# A minibinder interface with the thioesterase PaaI

The starting design was an 86-residue helical minibinder that laid its first two helices against hydroxyphenylacetyl-CoA thioesterase PaaI from Microbacteriaceae. All structures and binding outcomes described here were computed predictions, not laboratory measurements.

Target sequence: MTDVATERQGGDRPADEQADAAASDRLNREMMQRDLASAMLGMVVERDDPGHAVVSMRVREDMTNGFAITHGGLVFTLADTAFAIACNEDHRVTVAAGADITFLKSTVAGQTLTATAVRRARSGRTGLYDVTVVDEQGDAVAEFRGRSISTNRTI

Starting design: SEKSRIEYKIEDLEFVLKIAEKKEKEGKLRNSRVGRRVMSQAIQKMERVEADPEVKEYENDPEFQKLVKLYKKLVKAYEEGSSSSQ

Computed backbone of the complex, before any changes:
């Protein structure tokens, strides 16, 4: 099994940090333009800096479960979207390797949820990110931790 | 009764326009990456509403007309700010 010769090798160099931030901006713009799931759910990206993303979503009537509260899977999807943006910090396409969520407060149609993803650590190809989902009063709705892995694909 | 697909698209448009209006009042619509991101999304959501054939049913709805006026105001403010040297 031979390595693909067209892939970038090694870690980022210090002189590439400005180029990495520009690549992150371009990658996230393109990724979000094509993200049909987030568009279908009416999500709004309010911040997409490397290692720091903010995404909001208004809970619609078609987003509630059988108890008339926001479907937990959609709260997860909101947090995961913020995580995906935050973890694509450079030229390397970076994907989820795992995630967990804890639901802290139920919400209902008409409320606004805001997910804030922040980098906690990066080492080699691995990243760790925390996402807090809050309602419009700032109360914690969910806590999410995502583990990322940078692939050999670049933009 | 149950909301139609166009009603959800209008709801989504309203949501992004309120965010954009807030950024404009804070002076962050024209001179920030955030403002640029929010306006791009507002334009996309308006395009989805306009492309839906059922939008014709809302052309005379006062709340929808108010939303369209807000959209046009924000686009104008965004474009004028983007071209300004001040």
């Amino acid at each position: 099994m031979t390595d693909v010769a067209t892939e970038r090798q090694g870690g980022d160099r210090p002189a590439d940090e400005q180029a990495d931030a520009a690549a992150s901006d371009r990658l996230n713009r393109e990724m979000m333009q094509r993200d049909l799931a987030s568009a279908m759910l009416g999500m709004v990206v309010e911040r997409d800096d490397p290692g720091h993303a903010v995404v909001s979503m208004r809970v619609r009537e078609d987003m509630t479960n059988g108890f008339a509260i926001t479907h937990g899977g959609l709260v997860f999807t909101l947090a995961d979207t913020a995580f995906a943006i935050a973890c694509n910090e450079d030229h390397r396409v970076t994907v989820a390797a795992g995630a967990d969520i804890t639901f802290l407060k139920s919400t209902v149609a008409g409320q606004t949820l805001t997910a804030t993803a922040v980098r906690r650590a990066r080492s080699g190809r691995t990243g760790l990110y925390d996402v807090t989902v809050v309602d419009e009063q700032g109360d914690a709705v969910a806590e999410f931790r995502g583990r990322s892995i940078s692939t050999n694909r670049t933009i | 009764s149950e909301k139609s697909r166009i009603e959800y698209k209008i709801e989504d448009l309203e949501f992004v326009l309120k965010i954009a209006e807030k950024k404009e009042k804070e002076g962050k619509l024209r001179n920030s990456r955030v403002g640029r991101r929010v306006m791009s999304q507002a334009i996309q959501k308006m395009e989805r509403v306009e492309a839906d054939p059922e939008v014709k049913e809302y052309e005379n709805d006062p709340e929808f007309q108010k939303l369209v006026k807000l959209y046009k105001k924000l686009v104008k403010a965004y474009e004028e700010g983007s071209s300004s040297s001040q």

On binder helix 1, Phe15, Val16 and Ile19 gathered around Val44 on a target strand, while Tyr8, Glu11 and Asp12 met the target loop bearing Arg60. On helix 2, Arg33 and Arg37 formed salt bridges with target Asp25 and Asp48, and Gln41 and Lys45 hydrogen-bonded to the target backbone. Each candidate was made by editing the best binder so far, called the baseline, and was compared with it.

## The Val44 strand and its charged flanks

The first candidate was Phe15Val + Ile19Thr + Gln41Ile. Phe15 had covered target Val44, Ser56, Met57, Arg58 and Thr112, Ile19 had rested against target Val44 and Glu46, and Gln41 had hydrogen-bonded to the backbone of target Val45. The candidate ranked far worse, and no reliable complex emerged. Smaller side chains probably left the strand poorly covered, and an isoleucine side chain cannot hydrogen-bond, but the individual costs were not separated.

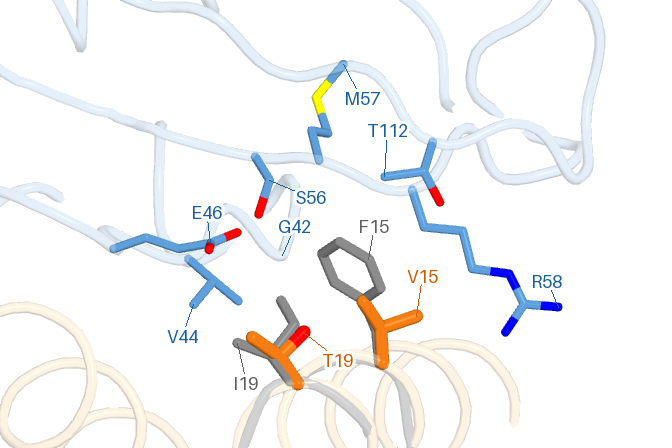
Phe15Val and Ile19Thr overlaid on the earlier pose near target Val44, Glu46 and Ser56, with old side chains in gray, new ones in orange and target residues in blue. These views use one predicted model apiece and draw its polar contacts as dashes; the description keeps to bonds found in a majority of the models.

In Tyr8Asp + Glu11Asp + Glu14Asp + Gln44Arg, the original Tyr8 had leaned on target Arg60 and Asp62, and Glu11 on target Arg60. Glu14 had no steady partner, and Gln44 only grazed target Gln33. Predicted binding was greatly reduced. The binder's placement became uncertain, so poor reach of the short aspartates toward the loop remained only a possible cause.

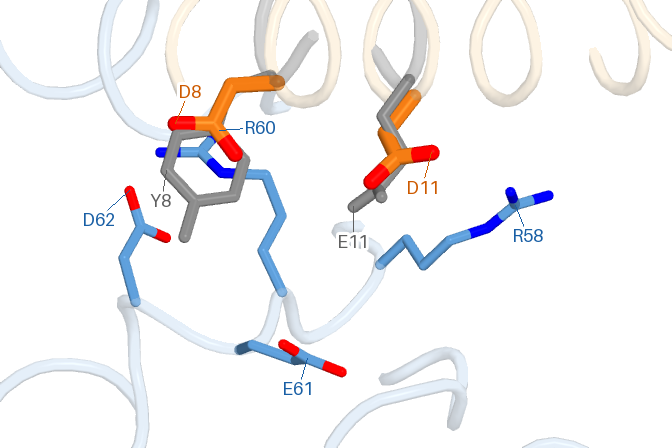
Tyr8Asp and Glu11Asp beside target Arg58, Arg60 and Asp62.

Val16Tyr enlarged a side chain that sat against target Val44. This single edit was predicted to destabilize the complex severely and left no dependable pose. The space beside the strand probably accommodated a compact valine but not an aromatic ring.

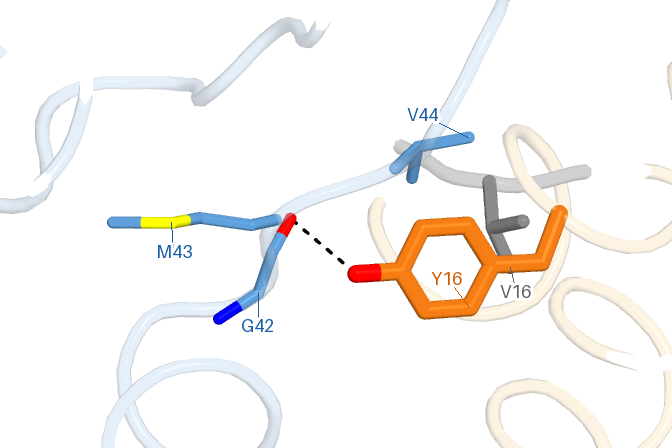
Val16Tyr with target Gly42, Met43 and Val44.

Tyr8Arg + Glu14Lys + Arg33Glu + Arg48Met altered charges on both helices. Tyr8 had met the target's Arg60 loop, and Arg33 had paired with target Asp25, Asp48 and Asp49. Glu14 was free, and Arg48 brushed target Ala39. The candidate ranked far worse and could not be placed with confidence. Repulsion was a plausible reason, since the edits put an acid among target aspartates and an arginine near target Arg60.

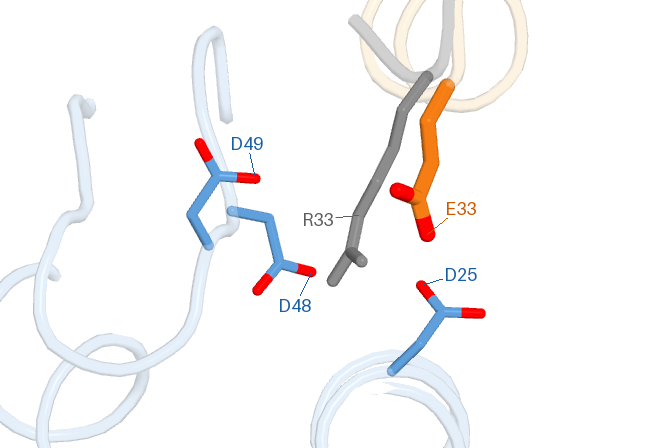
Arg33Glu with target Asp25, Asp48 and Asp49.

Val34Ser replaced a residue in marginal contact with target Glu46 and Arg47. Predicted binding was improved, and the edit was carried forward. Ser34 only skimmed target Glu46, and binder Lys23 lost its salt bridge to that residue, so the contacts did not explain the gain. A small polar side chain may have suited this charged edge better.

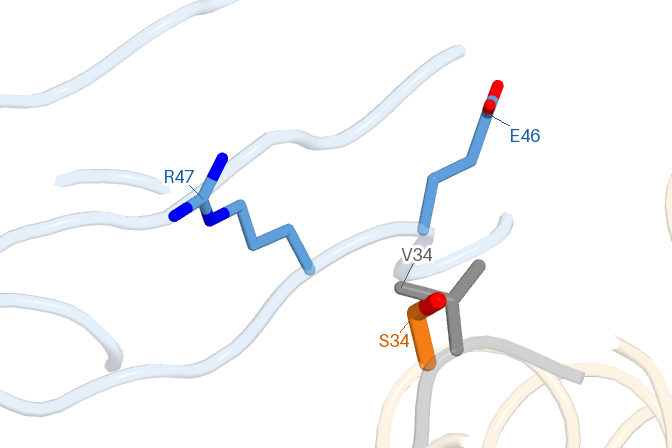
Val34Ser next to target Glu46 and Arg47.

Phe15Met exchanged the ring lying across target Val44, Ser56, Met57, Arg58 and Thr112 for a flexible chain. Predicted binding was essentially unchanged, and the baseline stood. Met15 retained target Val44, Ser56 and Met57. Elsewhere, binder Asp12 lost its salt bridge to target Arg60, while Arg33 gained a hydrogen bond to target Ser24. The ring's full breadth appeared dispensable.

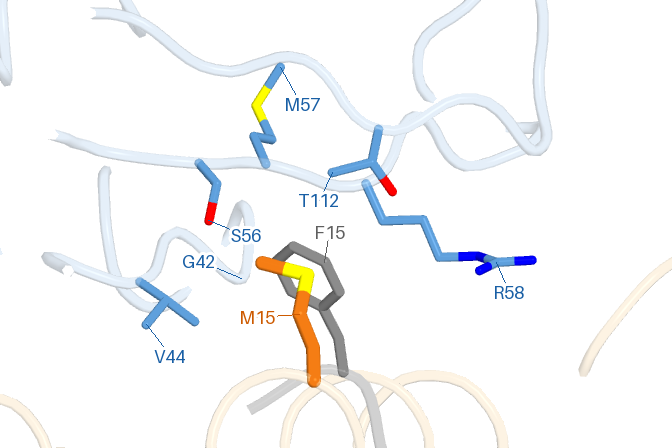
Phe15Met against target Val44, Ser56, Met57, Arg58 and Thr112.

## The surface between Arg29 and Asp48

Glu11Gln + Ile19His + Arg37His came next. In the baseline, Glu11 formed a salt bridge with target Arg58, and Ile19 lay on target Val44 and Glu46. Arg37 paired with target Asp25 and Asp48 while lying along target Met32 and the like-charged Arg29. The candidate ranked worse. His19 hydrogen-bonded to target Glu46 and Ser56, and His37 to target Asp48, but these bonds apparently did not offset the lost salt bridges, including that from binder Arg33 to target Asp25.

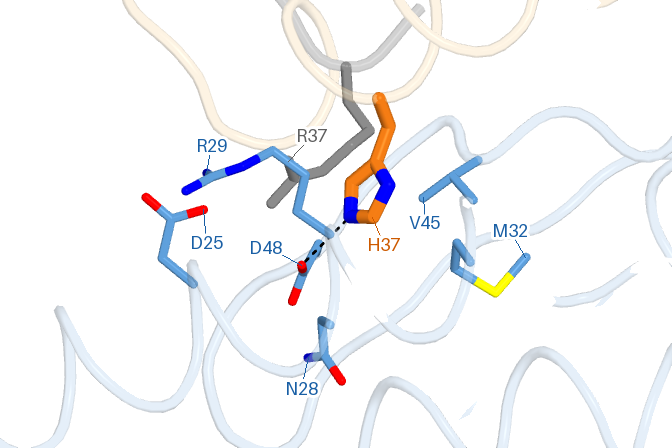
Arg37His among target Asp25, Asn28, Met32 and Asp48.

Arg37Tyr alone replaced the same partner of target Asp25 and Asp48. Predicted binding fell sharply. Tyr37 contacted target Arg29, Val45 and Asp48 but gave up the salt bridges and target Met32, and binder Lys45 lost its bond to the backbone of target Met43. The rigid ring may have fitted poorly where a flexible chain had lain.

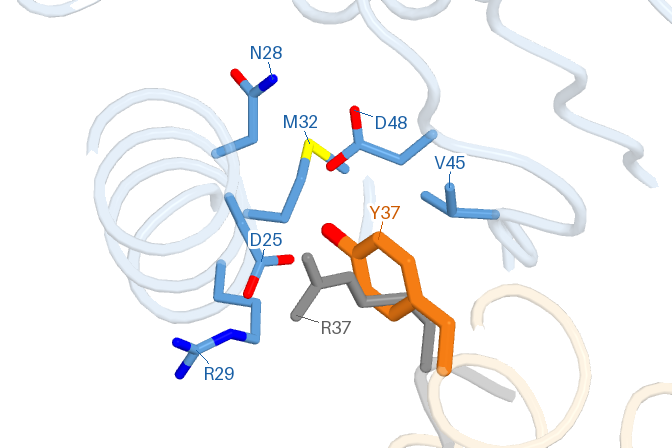
Arg37Tyr among target Asp25, Arg29, Val45 and Asp48.

Arg37Val put a short, branched residue in place of the arginine spanning target Asp25, Arg29, Met32 and Asp48. It ranked worse than the baseline. Val37 reached only target Val45, although binder Arg36 picked up a salt bridge to target Asp25. Valine was probably too short to replace the arginine's packing.

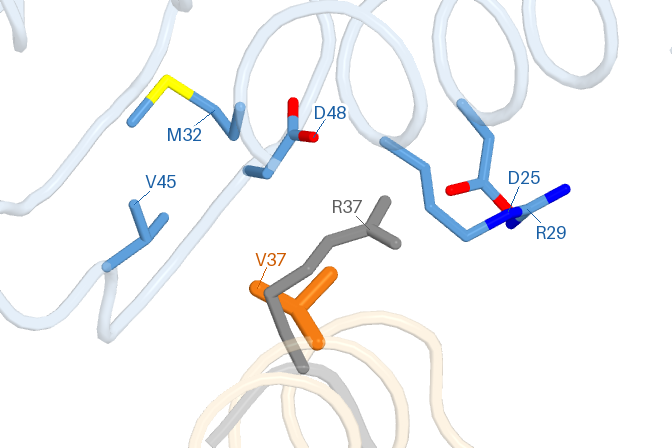
Arg37Val with target Arg29, Met32, Val45 and Asp48.

In Phe15His + Ser40Glu + Lys45Gln, Phe15 had covered the target patch around Val44 and Ser56, Ser40 had no steady partner, and Lys45 had touched target Gly42 and bonded to the backbone of target Met43. Together the edits were predicted to stabilize the complex, and they entered the baseline. His15 stayed on target Val44 and hydrogen-bonded to target Ser56, Glu40 formed a salt bridge with target Arg29, and Gln45 bonded to the backbone of target Ala39. Better polar matching probably helped, though no single edit could be credited.

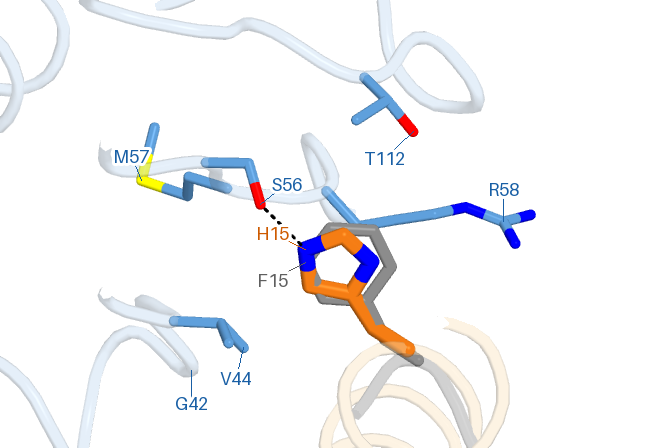
Phe15His beside target Val44, Ser56 and Arg58.

Tyr8Asn + Asp12Asn + Lys23Phe + Arg37Met followed. Tyr8 had rested on target Arg60 and Asp62, and Lys23 had bonded to the backbone of target Glu46. Salt bridges had joined Asp12 to target Arg60, and Arg37 to target Asp25 and Asp48. The candidate ranked better and became the baseline.

Asn8 hydrogen-bonded to target Asp62, and Asn12 to target Arg60 and the backbone of target Met40, while Phe23 hardly reached target Glu46. Met37 lay across target Asn28, Arg29, Met32, Val45 and Asp48. Unlike histidine, tyrosine or valine, methionine preserved a long, flexible chain, and it placed no positive charge beside target Arg29. That may have helped, but the asparagines could equally have supplied the gain.

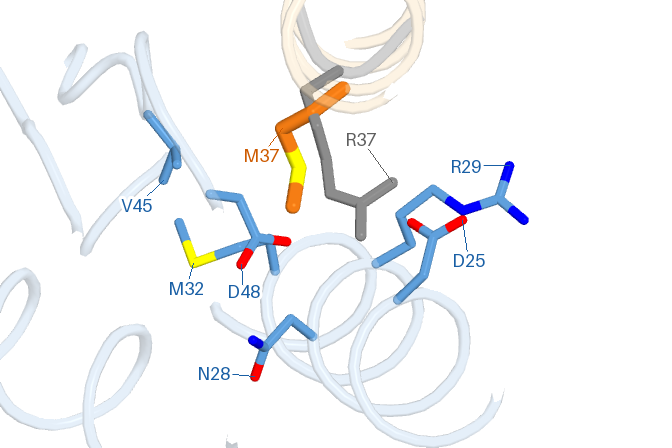
Arg37Met among target Asn28, Arg29, Met32, Val45 and Asp48.

## The Asp25 and Arg60 ends of the site

Lys3Val + Arg33Gln + Arg36Ala + Gln45Glu included peripheral residues, Lys3 near target Glu61 and Arg36 near target Asp25. Gln45 had bonded to the backbone of target Ala39. Arg33 had salt-bridged target Asp25 and Asp48 and hydrogen-bonded to target Ser24 and the target backbone at Ala21 and Asp48. Predicted binding was much reduced, with no trustworthy arrangement of the chains. Loss of the Arg33 network was the likeliest cause, although it was not isolated.

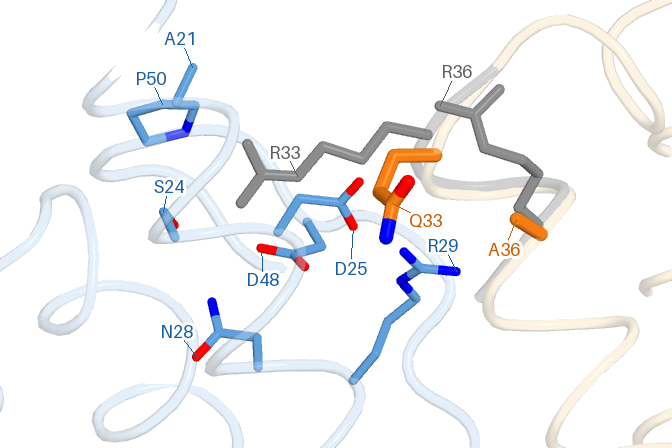
Arg33Gln and Arg36Ala overlaid on the earlier pose near target Ser24, Asp25 and Asp48.

In Glu11Asp + Lys66Arg + Ser82Lys, only Glu11 had steady contacts, pairing with target Arg58 and resting on target Arg60; the other positions lay on helix 4. The candidate ranked about the same and was not kept. Asp11 lost the salt bridge, as did binder Arg33 with target Asp25, while Glu40 gained a backbone hydrogen bond with target Gln33. The bridge from position 11 seemed inessential here.

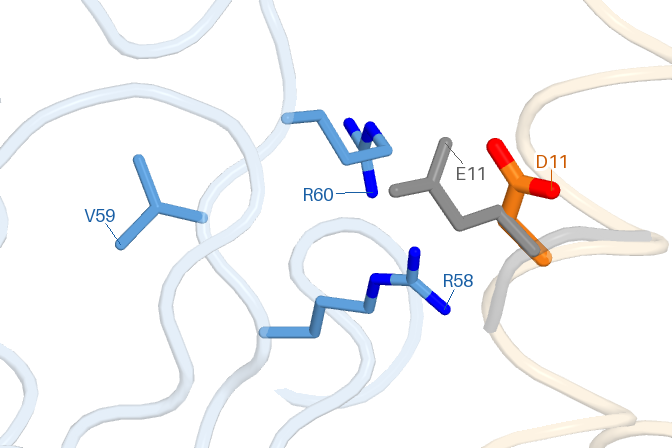
Glu11Asp near target Arg58 and Arg60.

The next candidate was Glu11Lys + Ile19Leu + Phe23Arg + Ser34Gly. Glu11 had paired with target Arg58, Ile19 had covered target Val44 and Glu46, Phe23 had grazed target Glu46, and Ser34 now bonded to the backbone of target Asp48. The combination was predicted to destabilize the complex. Leu19 kept the same partners and Arg23 bonded to the backbone of target Glu46, but Lys11 made no lasting contact and Gly34 lost the hydrogen bond. A positive charge near the target arginines, or a glycine loosening helix 2, could have been responsible.

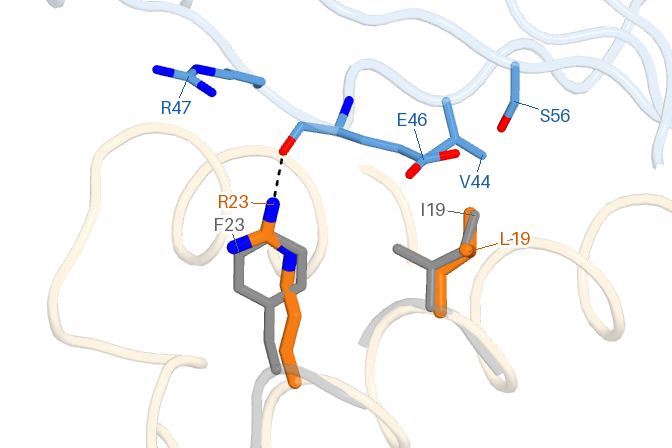
Ile19Leu and Phe23Arg along target Val44, Glu46 and Arg47.

Asn8Asp + Phe23Met + Arg33Lys + Arg48Ala edited the binder's partners of target Asp62, Glu46, the Asp25 and Asp48 pair, and Ala39, respectively. It ranked worse. Lys33 retained a salt bridge to target Asp25 but lost the one to target Asp48 and the bonds to target Ala21 and Ser24. Asp8 paired with target Arg60 but sat near the like-charged target Asp62, Met23 remained marginal, and Ala48 lost contact. Lysine probably could not reproduce arginine's broad hydrogen bonding, though the other edits may have contributed.

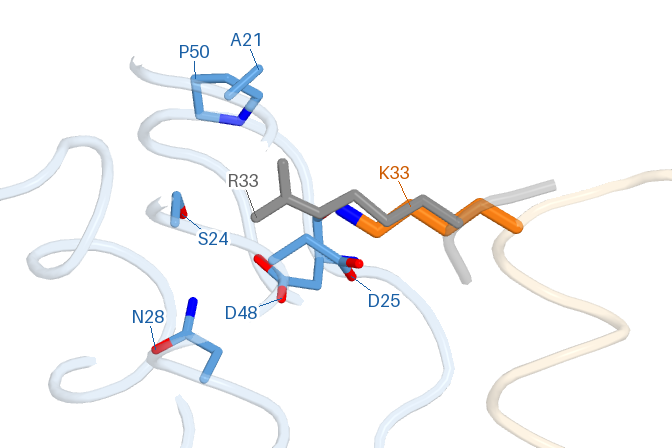
Arg33Lys with target Ala21, Ser24, Asp25 and Asp48.

Glu11Tyr replaced the acid that paired with target Arg58 and leaned on target Arg60. Predicted binding was about unchanged, so glutamate stayed. Tyr11 lay against both arginines and hydrogen-bonded to target Arg58, which also acquired a salt bridge from binder Glu14. These contacts may have compensated for the lost pairing.

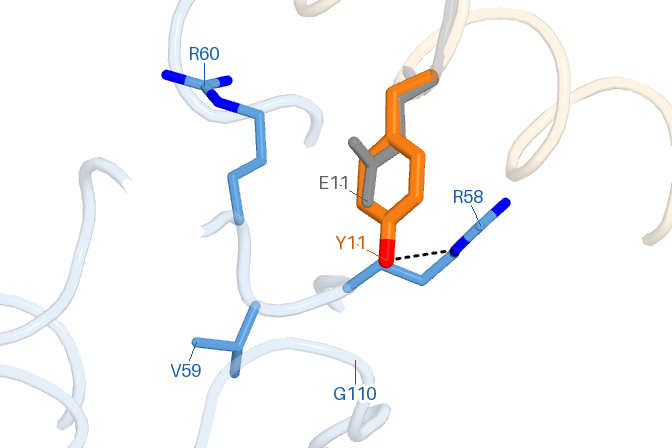
Glu11Tyr beside target Arg58 and Arg60.

## The strand edge at Val45

In Asn8Glu + Ser34Tyr + Val38Phe + Gln41Arg, Asn8 had bonded to target Asp62, and Ser34 and Gln41 to the target backbone at Asp48 and Val45, respectively. Val38 had lightly touched target Val44, Val45 and Glu46. The candidate ranked far worse and yielded no credible pose. The larger side chains on helix 2 may have held it away from the strand.

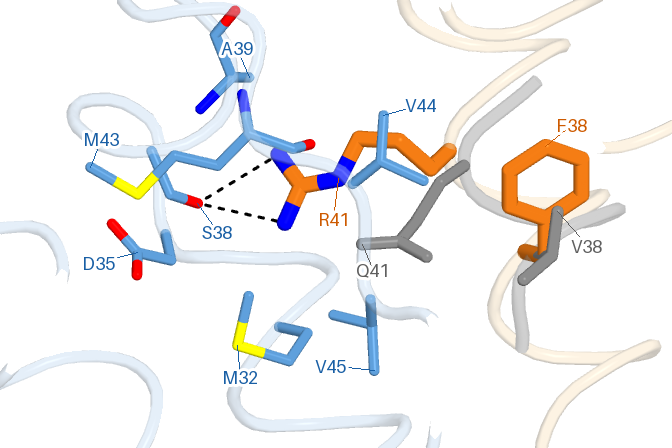
Gln41Arg and Val38Phe near target Met32, Met43, Val44 and Val45.

Val38Glu introduced a charge where valine had skirted target Val44, Val45 and Glu46. It was predicted to destabilize the complex strongly. Glu38 made similarly faint contacts, but binder Glu11 lost its salt bridge to target Arg58, and Met37 no longer met target Asp48. An acid partly shielded from water near target Glu46 was probably costly, suggesting that even a lightly contacting position could be selective.

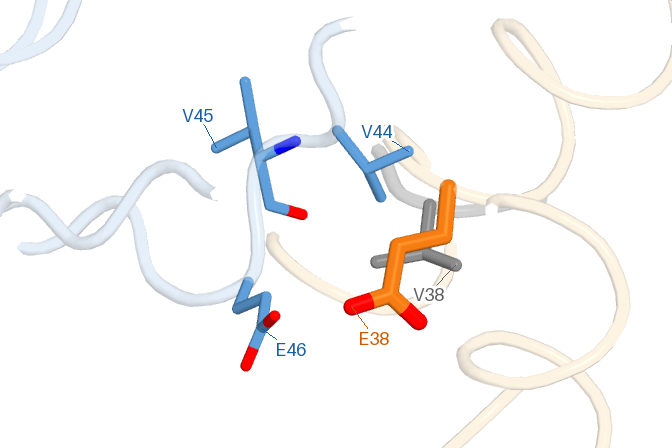
Val38Glu facing target Val44, Val45 and Glu46.

## The interface as a whole

The best design carried Tyr8Asn + Asp12Asn + Phe15His + Lys23Phe + Val34Ser + Arg37Met + Ser40Glu + Lys45Gln. It ranked far better than the start, and its interface was predicted with confidence.

Final design: SEKSRIENKIENLEHVLKIAEKFEKEGKLRNSRSGRMVMEQAIQQMERVEADPEVKEYENDPEFQKLVKLYKKLVKAYEEGSSSSQ

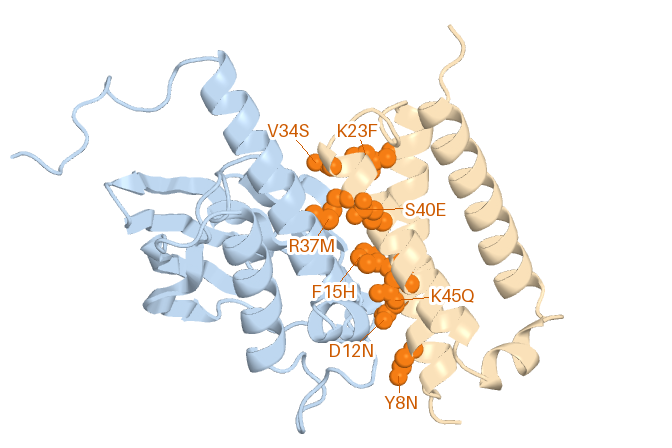
The final complex, with the target in pale blue, the binder in pale orange and side chains that differ from the start as orange spheres.

At the center of the site, the predictions favored compact hydrophobic binder residues, Val16, Ile19 and Val38, along the target's Val44 strand, with Gln41 bonded to its backbone. Position 15 accepted phenylalanine or methionine, and the best design used histidine, which also bonded to target Ser56. On helix 2, they favored arginine at 33 against target Asp25 and Asp48, a small polar serine at 34, and a long, flexible chain at 37.

Met37, Glu40 opposite target Arg29, and neutral amides at 8, 12 and 45 were favored as parts of combinations. Position 11 tolerated glutamate, aspartate or tyrosine. Single edits argued against tyrosine at 16 or 37, valine at 37 and an acid at 38. Combined edits argued, less directly, against replacing Arg33 or Gln41, shrinking positions 15 and 19 together, or crowding the target strand with bulky side chains.